The target is a winged helix-turn-helix transcriptional regulator from Pseudomonadota.

Target sequence: MGSITQKMLAQTLKRLKRDGLVERTVFQAKPITVEYTLTHLGGTLIESVTVLAHWAESNMDTVSAAQTAYDNATVGGAR

Starting minibinder sequence: SSKKVEKAVLKALADLRGKPSEETKRELIEAAKEAKSEEDKELVVLTAALYAIKHGMPPEEFVKKIEEAMQ

Predicted complex (target, then binder):
Amino acid sequence: MGSITQKMLAQTLKRLKRDGLVERTVFQAKPITVEYTLTHLGGTLIESVTVLAHWAESNMDTVSAAQTAYDNATVGGAR
Amino acid sequence: SSKKVEKAVLKALADLRGKPSEETKRELIEAAKEAKSEEDKELVVLTAALYAIKHGMPPEEFVKKIEEAMQ
């Protein structure tokens, strides 16, 4: 049974491969196996994402408070 | 839409540099129960795929656990 979540994974992996961020390697063993690994470019992206994620994790509550204050002052998020 | 999804995703992304953590995996699996929107589901799946690939785990197996939690 194919699942929506496995379909989402397949699409995600295809996009990451198309962007040059992961490599898909097929091993011609029995059974045939497929492995995904990060490319060099993918590794550099991971480093950048990790730094940003640490910042976000540390500051999310502060950002949320600022968003709330802005929205209250500008009557429902005028942009 | 879900702060639990946001926190679990950020923790998993922050942990990409380090060693894999059973706590981080568990939190992402638990957060998957809260992923109602397509955007949240896609974010959880993307995060799980990156986490698995970075740490040498089969992404299909980790995402299967995510799927089971979403039931």
């Amino acid at each position: 049974m194919g699942s929506i979540t496995q379909k989402m994974l397949a699409q995600t992996l295809k996009r990451l491969k198309r962007d040059g961020l992961v490599e898909r390697t097929v091993f011609q063993a029995k059974p045939i196996t497929v492995e995904y690994t990060l490319t060099h470019l993918g590794g550099t992206l991971i480093e950048s994402v990790t730094v940003l994620a640490h910042w976000a994790e540390s500051n999310m509550d502060t950002v949320s408070a600022a968003q709330t204050a802005y929205d209250n002052a500008t009557v429902g998020g005028a942009r | 839409s879900s702060k639990k999804v946001e926190k679990a995703v950020l923790k998993a992304l922050a942990d990409l540099r380090g060693k894999p953590s059973e706590e981080t995996k568990r939190e992402l699996i638990e957060a998957a129960k809260e992923a109602k929107s397509e955007e949240d589901k896609e974010l959880v799946v993307l995060t799980a795929a990156l986490y698995a690939i970075k740490h040498g785990m089969p992404p299909e197996e980790f995402v299967k656990k995510i799927e089971e939690a979403m039931q």

Every structure and binding effect described here is computed rather than measured.

## Design 1: R17E

The thing to know about R17E is that it is predicted to strengthen the interaction with the target. In the loop after binder helix 1, arginine forms a salt bridge with target E47 and rests against T50. Glutamate touches both but gives up the salt bridge and brings like charges together, so the contacts do not explain the gain. This design becomes the current lead.

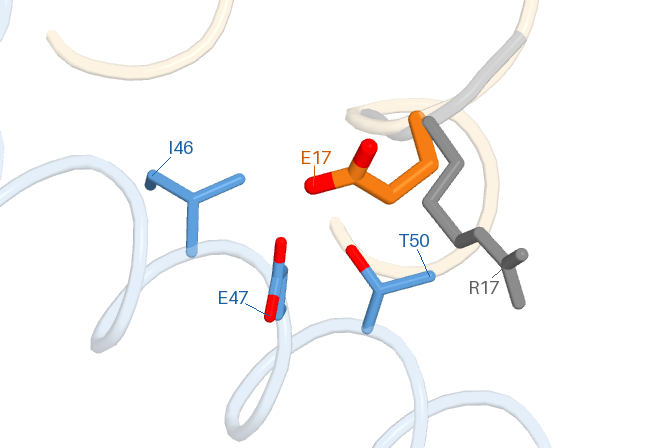
R17E, with the old side chain in gray, the new one in orange, and target I46, E47 and T50 in blue. Each close-up shows one of several predicted models, with close polar atoms joined by dashes; the text follows the consensus of the predictions, so the two can differ.

## Design 2: K54L

Under K54L, the interface is expected to become much weaker. The lysine, in binder helix 3, lies against target L38 and I46; with leucine, no reliable bound structure emerges. Although these neighbors are hydrophobic, lysine's reach or charged tip may be needed.

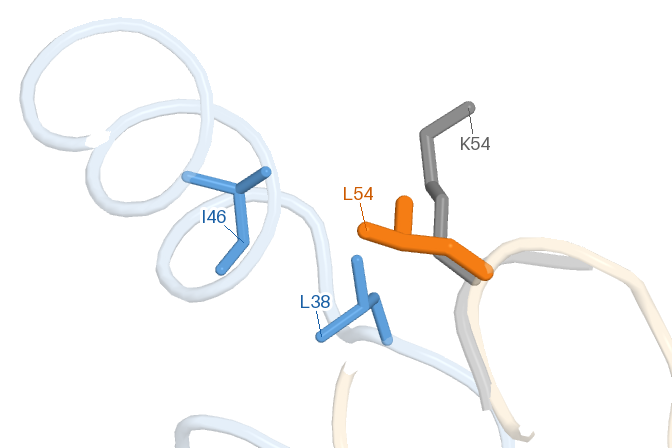
K54L beside target L38 and I46.

## Design 3: K3N+E67D

Due to K3N+E67D, the modelled interaction is reinforced. Binder position 3, in helix 1, makes no lasting target contact either way. In helix 4, the shorter aspartate keeps glutamate's contact with target T5 and adds hydrogen bonds to target S3 and T5. These may account for the gain, but neither mutation is tested alone. Both join the current lead.

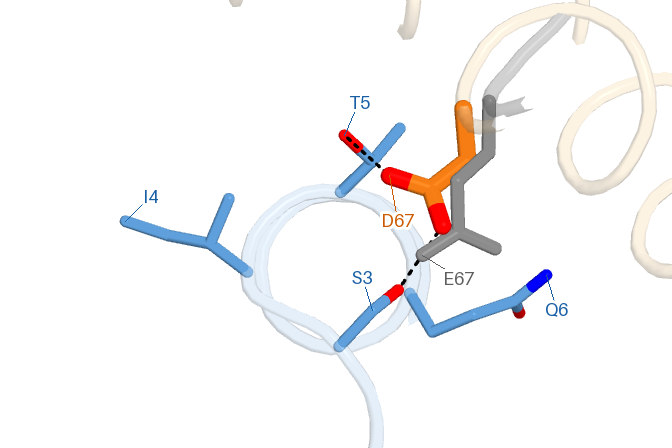
E67D beside target S3, I4, T5 and Q6.

## Design 4: V63A+M70F

The binder is altered by V63A+M70F. Its predicted grip on the target is thereby loosened. Both positions lie in helix 4. Valine spans target T5 and L9, whereas alanine reaches only L9. Phenylalanine settles against target T5, which methionine only grazes, but perhaps cannot replace the lost packing.

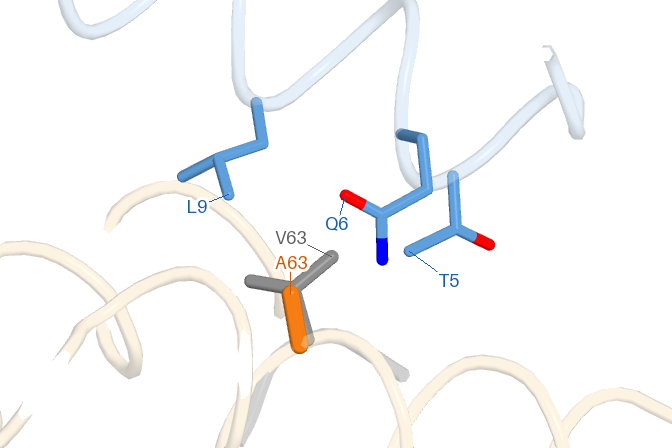
V63A near target T5, Q6 and L9.

## Design 5: L10I

For L10I, the predicted call is no real difference. Leucine in binder helix 1 covers target A53 and A56, and isoleucine extends this to E57 and M60. Either hydrophobic shape seems to suit the patch, and the current lead keeps leucine.

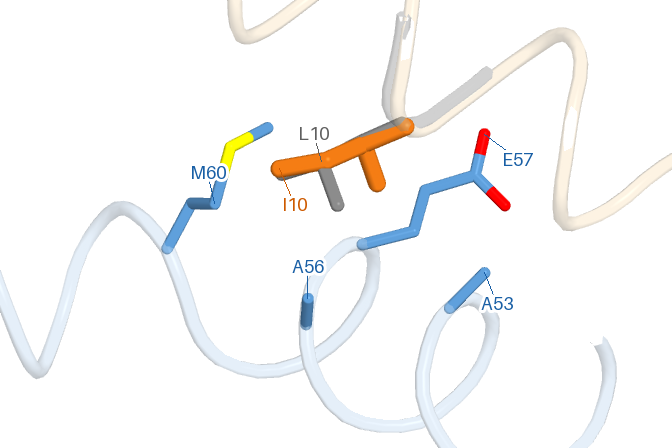
L10I with target A53, A56, E57 and M60.

## Design 6: L50P

With L50P, the binder is predicted to bind far less tightly. Leucine only brushes target L16 and I46, yet the proline variant cannot be placed on the target with confidence. Proline lacks the backbone amide hydrogen that a helix relies on, so it probably distorts binder helix 3.

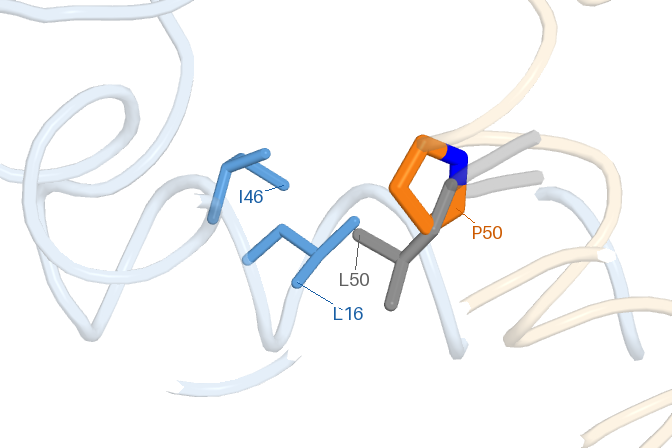
L50P beside target L16 and I46.

## Design 7: E60L

The main point about E60L is that it greatly weakens the computed interaction. Glutamate in binder helix 4 contacts target L9 and shares a backbone hydrogen bond with target Q6. Leucine leaves the binding arrangement uncertain. The site may prefer a polar side chain, though the contacts do not establish why.

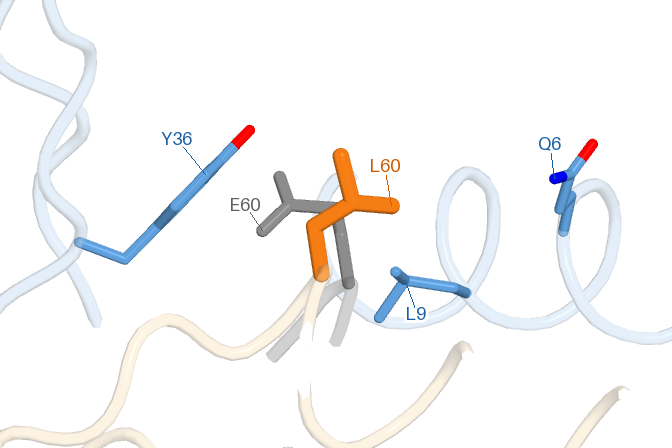
E60L near target Q6, L9 and Y36.

## Design 8: A14Y

Under A14Y, the modelled interface becomes much weaker. Alanine in binder helix 1 nestles against target A53 and H54, with a backbone hydrogen bond to H54. Tyrosine still touches H54 but loses both that bond and A53, suggesting that its ring is too bulky. New contacts from binder E17 to target E47 and binder L50 to target L16 do not compensate.

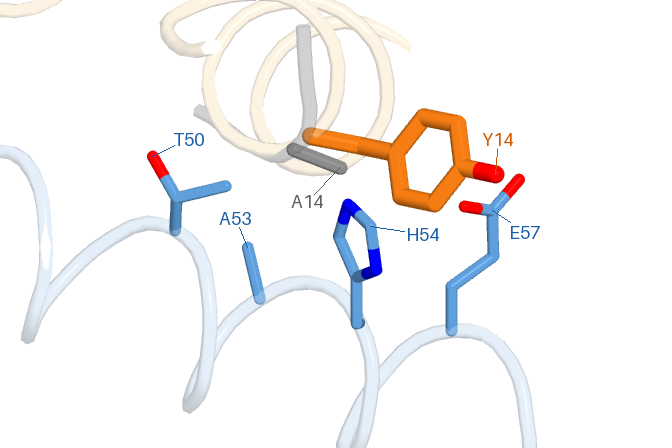
A14Y with target T50, A53, H54 and E57.

## Design 9: K41L

Due to K41L, the predicted interaction is reinforced. Lysine in binder helix 3 meets only target M8, while leucine meets T5 as well. Binder E38 also gains target M8, and binder V45 gains target T5 as binder D67 stops packing against it. A nonpolar side chain plausibly suits the greasy methionine better than a charged one. The current lead takes on K41L.

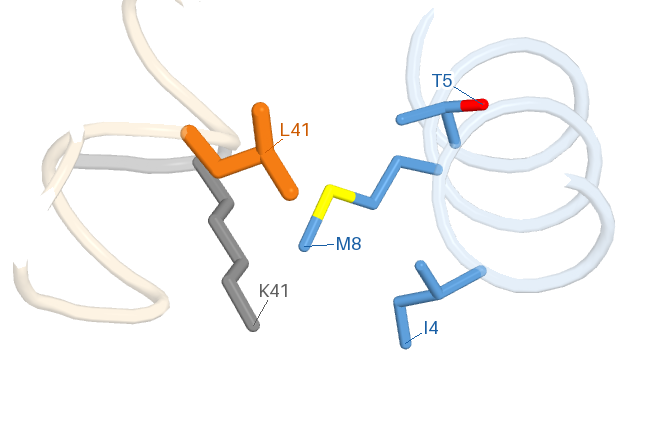
K41L beside target I4, T5 and M8.

## Design 10: V45S

The binder is altered by V45S, and its computed grip is greatly loosened. Valine in helix 3 fits against target T5, M8 and L9; serine merely skims the first two. Binder E38 also loses target M8, and binder L41 loses target T5. Small, polar serine probably leaves this largely hydrophobic patch underfilled.

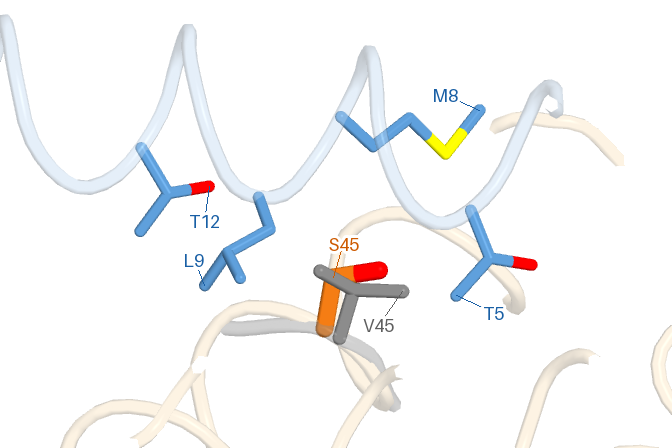
V45S among target T5, M8, L9 and T12.

## Design 11: L10K

For L10K, the predicted call is worse binding. Leucine's packing against target A53 and A56 gives way to faint contact with A53, E57 and M60, and binder K7 loses target M60. Since isoleucine is tolerated here, the likely requirement is hydrophobic character.

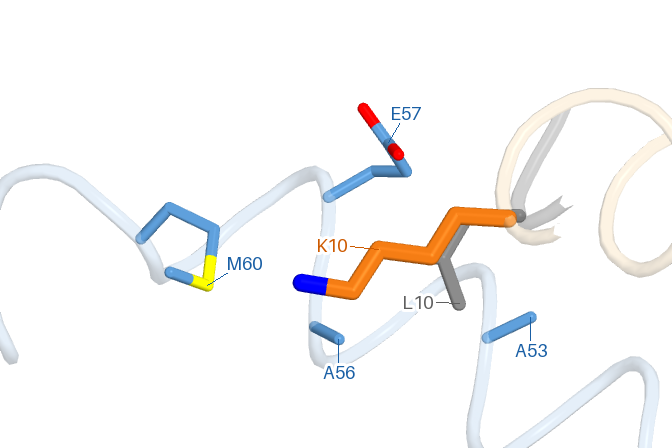
L10K with target A53, A56, E57 and M60.

## Design 12: K11E+V45Y

With K11E+V45Y, the binder is expected to bind far less tightly. Position 11, in binder helix 1, hardly reaches target E57 before or after. Tyrosine keeps target T5 and M8 but loses L9. Binder E38, L41 and V63 also lose contacts, although binder D67 regains packing with target T5. Crowding by the ring is plausible, but its effect is not separated from that of K11E.

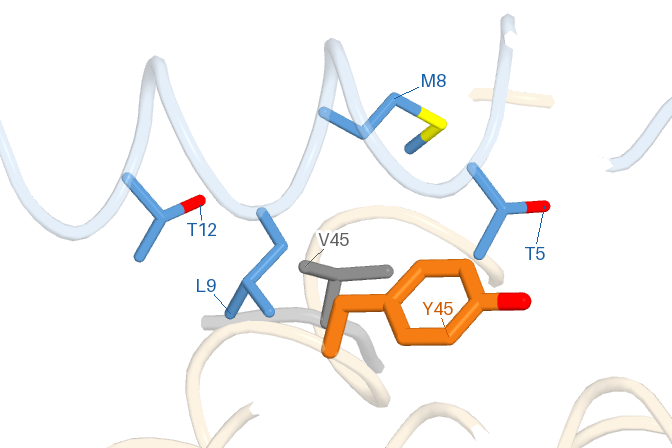
V45Y among target T5, M8, L9 and T12.

## Design 13: K11V+E42I

The thing to know about K11V+E42I is that it weakens the predicted interaction. Binder position 11 still grazes target E57, and position 42, in helix 3, still rests on target M8. Elsewhere, binder K7 loses target M60 and binder K54 loses target L38. This hints at a shifted fit that cannot be assigned to either mutation.

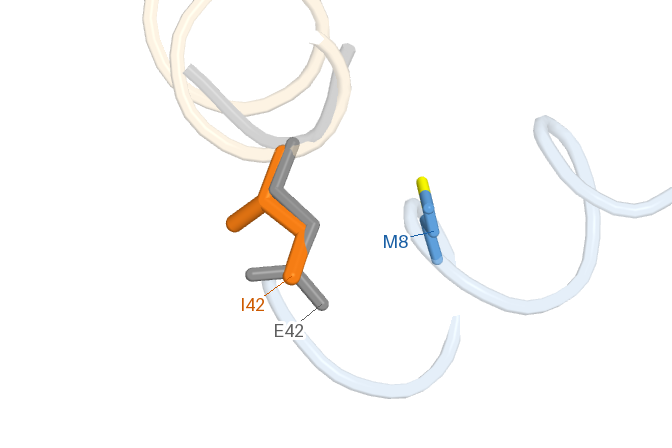
E42I beside target M8.

## Design 14: E17L+L41R

Under E17L+L41R, the computed interface becomes much weaker. Leucine at 17 keeps target T50 and adds E47, while arginine at 41 keeps target M8 but loses T5. Binder K7, E38 and V45 lose contacts too, and binder D67 again packs against target T5. Restoring a charge at 41 may undo the benefit of K41L, though E17L could also contribute.

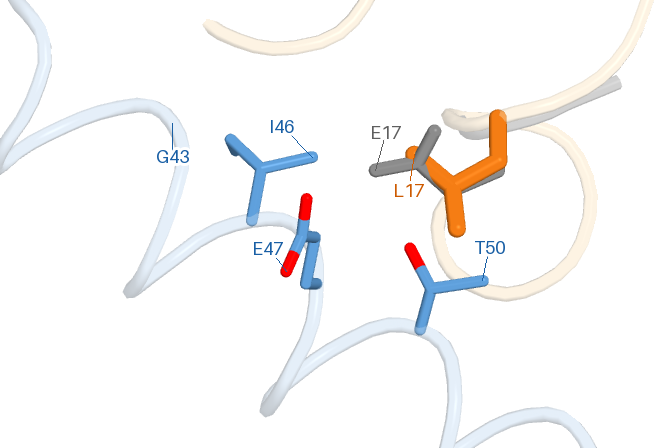
E17L near target G43, I46, E47 and T50.

## Design 15: K11R+L41I

After K11R+L41I, the modelled interaction is essentially undisturbed. Arginine turns a glancing contact with target E57 into a salt bridge, while isoleucine holds target M8 but lets go of T5. The effects may cancel, or both may be small. The current lead is unchanged.

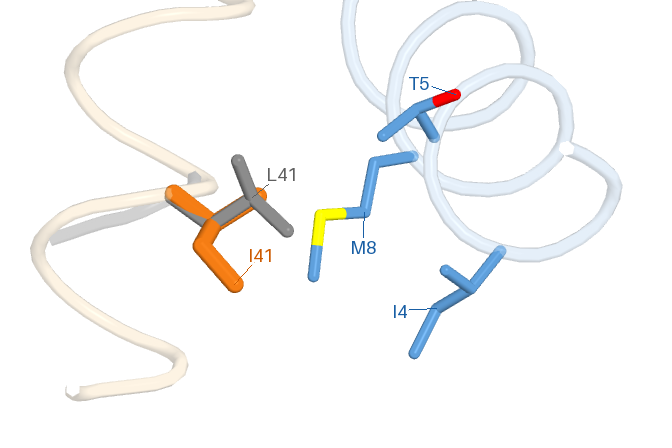
L41I beside target I4, T5 and M8.

## Design 16: A14P

The binder is altered by A14P. Its predicted grip is thereby loosened. Proline preserves alanine's packing with target A53 and H54 but loses the backbone hydrogen bond to H54, and may strain binder helix 1. Binder L13 gains target A53, while binder K54 loses target I46.

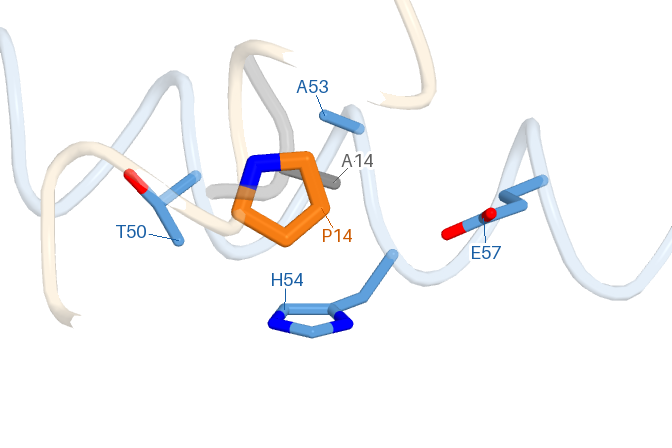
A14P with target T50, A53, H54 and E57.

## What the target wants

The best design carries K3N+R17E+K41L+E67D and is predicted to bind far better than the starting minibinder.

Final sequence: SSNKVEKAVLKALADLEGKPSEETKRELIEAAKEAKSEEDLELVVLTAALYAIKHGMPPEEFVKKIDEAMQ

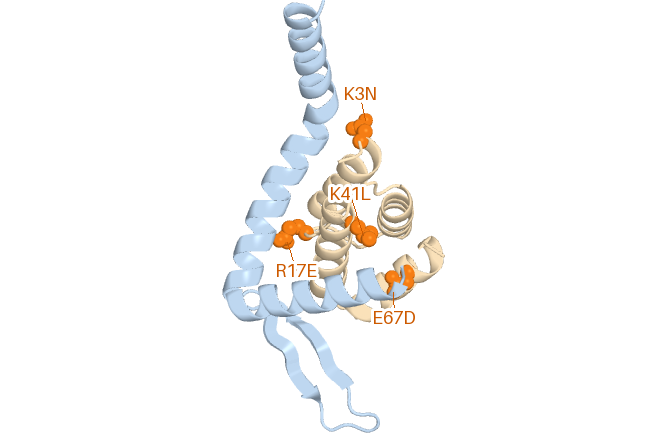
The final complex, with the target in pale blue, the binder in pale orange and the mutated side chains as orange spheres.

The predictions favor hydrophobic packing around target T5, M8 and L9, supplied by binder L41, V45 and probably V63, with binder D67 nearby to hydrogen-bond to target T5. Binder L46, L50 and I53 extend the interface across target T12, L16 and Y36 to L38. Along the target helix bearing T50, A53 and H54, they favor leucine or isoleucine at binder position 10, a small alanine at 14 and glutamate over arginine at 17.

On the binder, the predictions also favor keeping K54 and E60 rather than substituting leucine, despite their hydrophobic neighbors. They disfavor proline at 14 or 50, a bulky ring at 14, lysine at 10 and serine at 45. Tyrosine at 45 and arginine at 41 also look unfavorable, though each appears only alongside another mutation.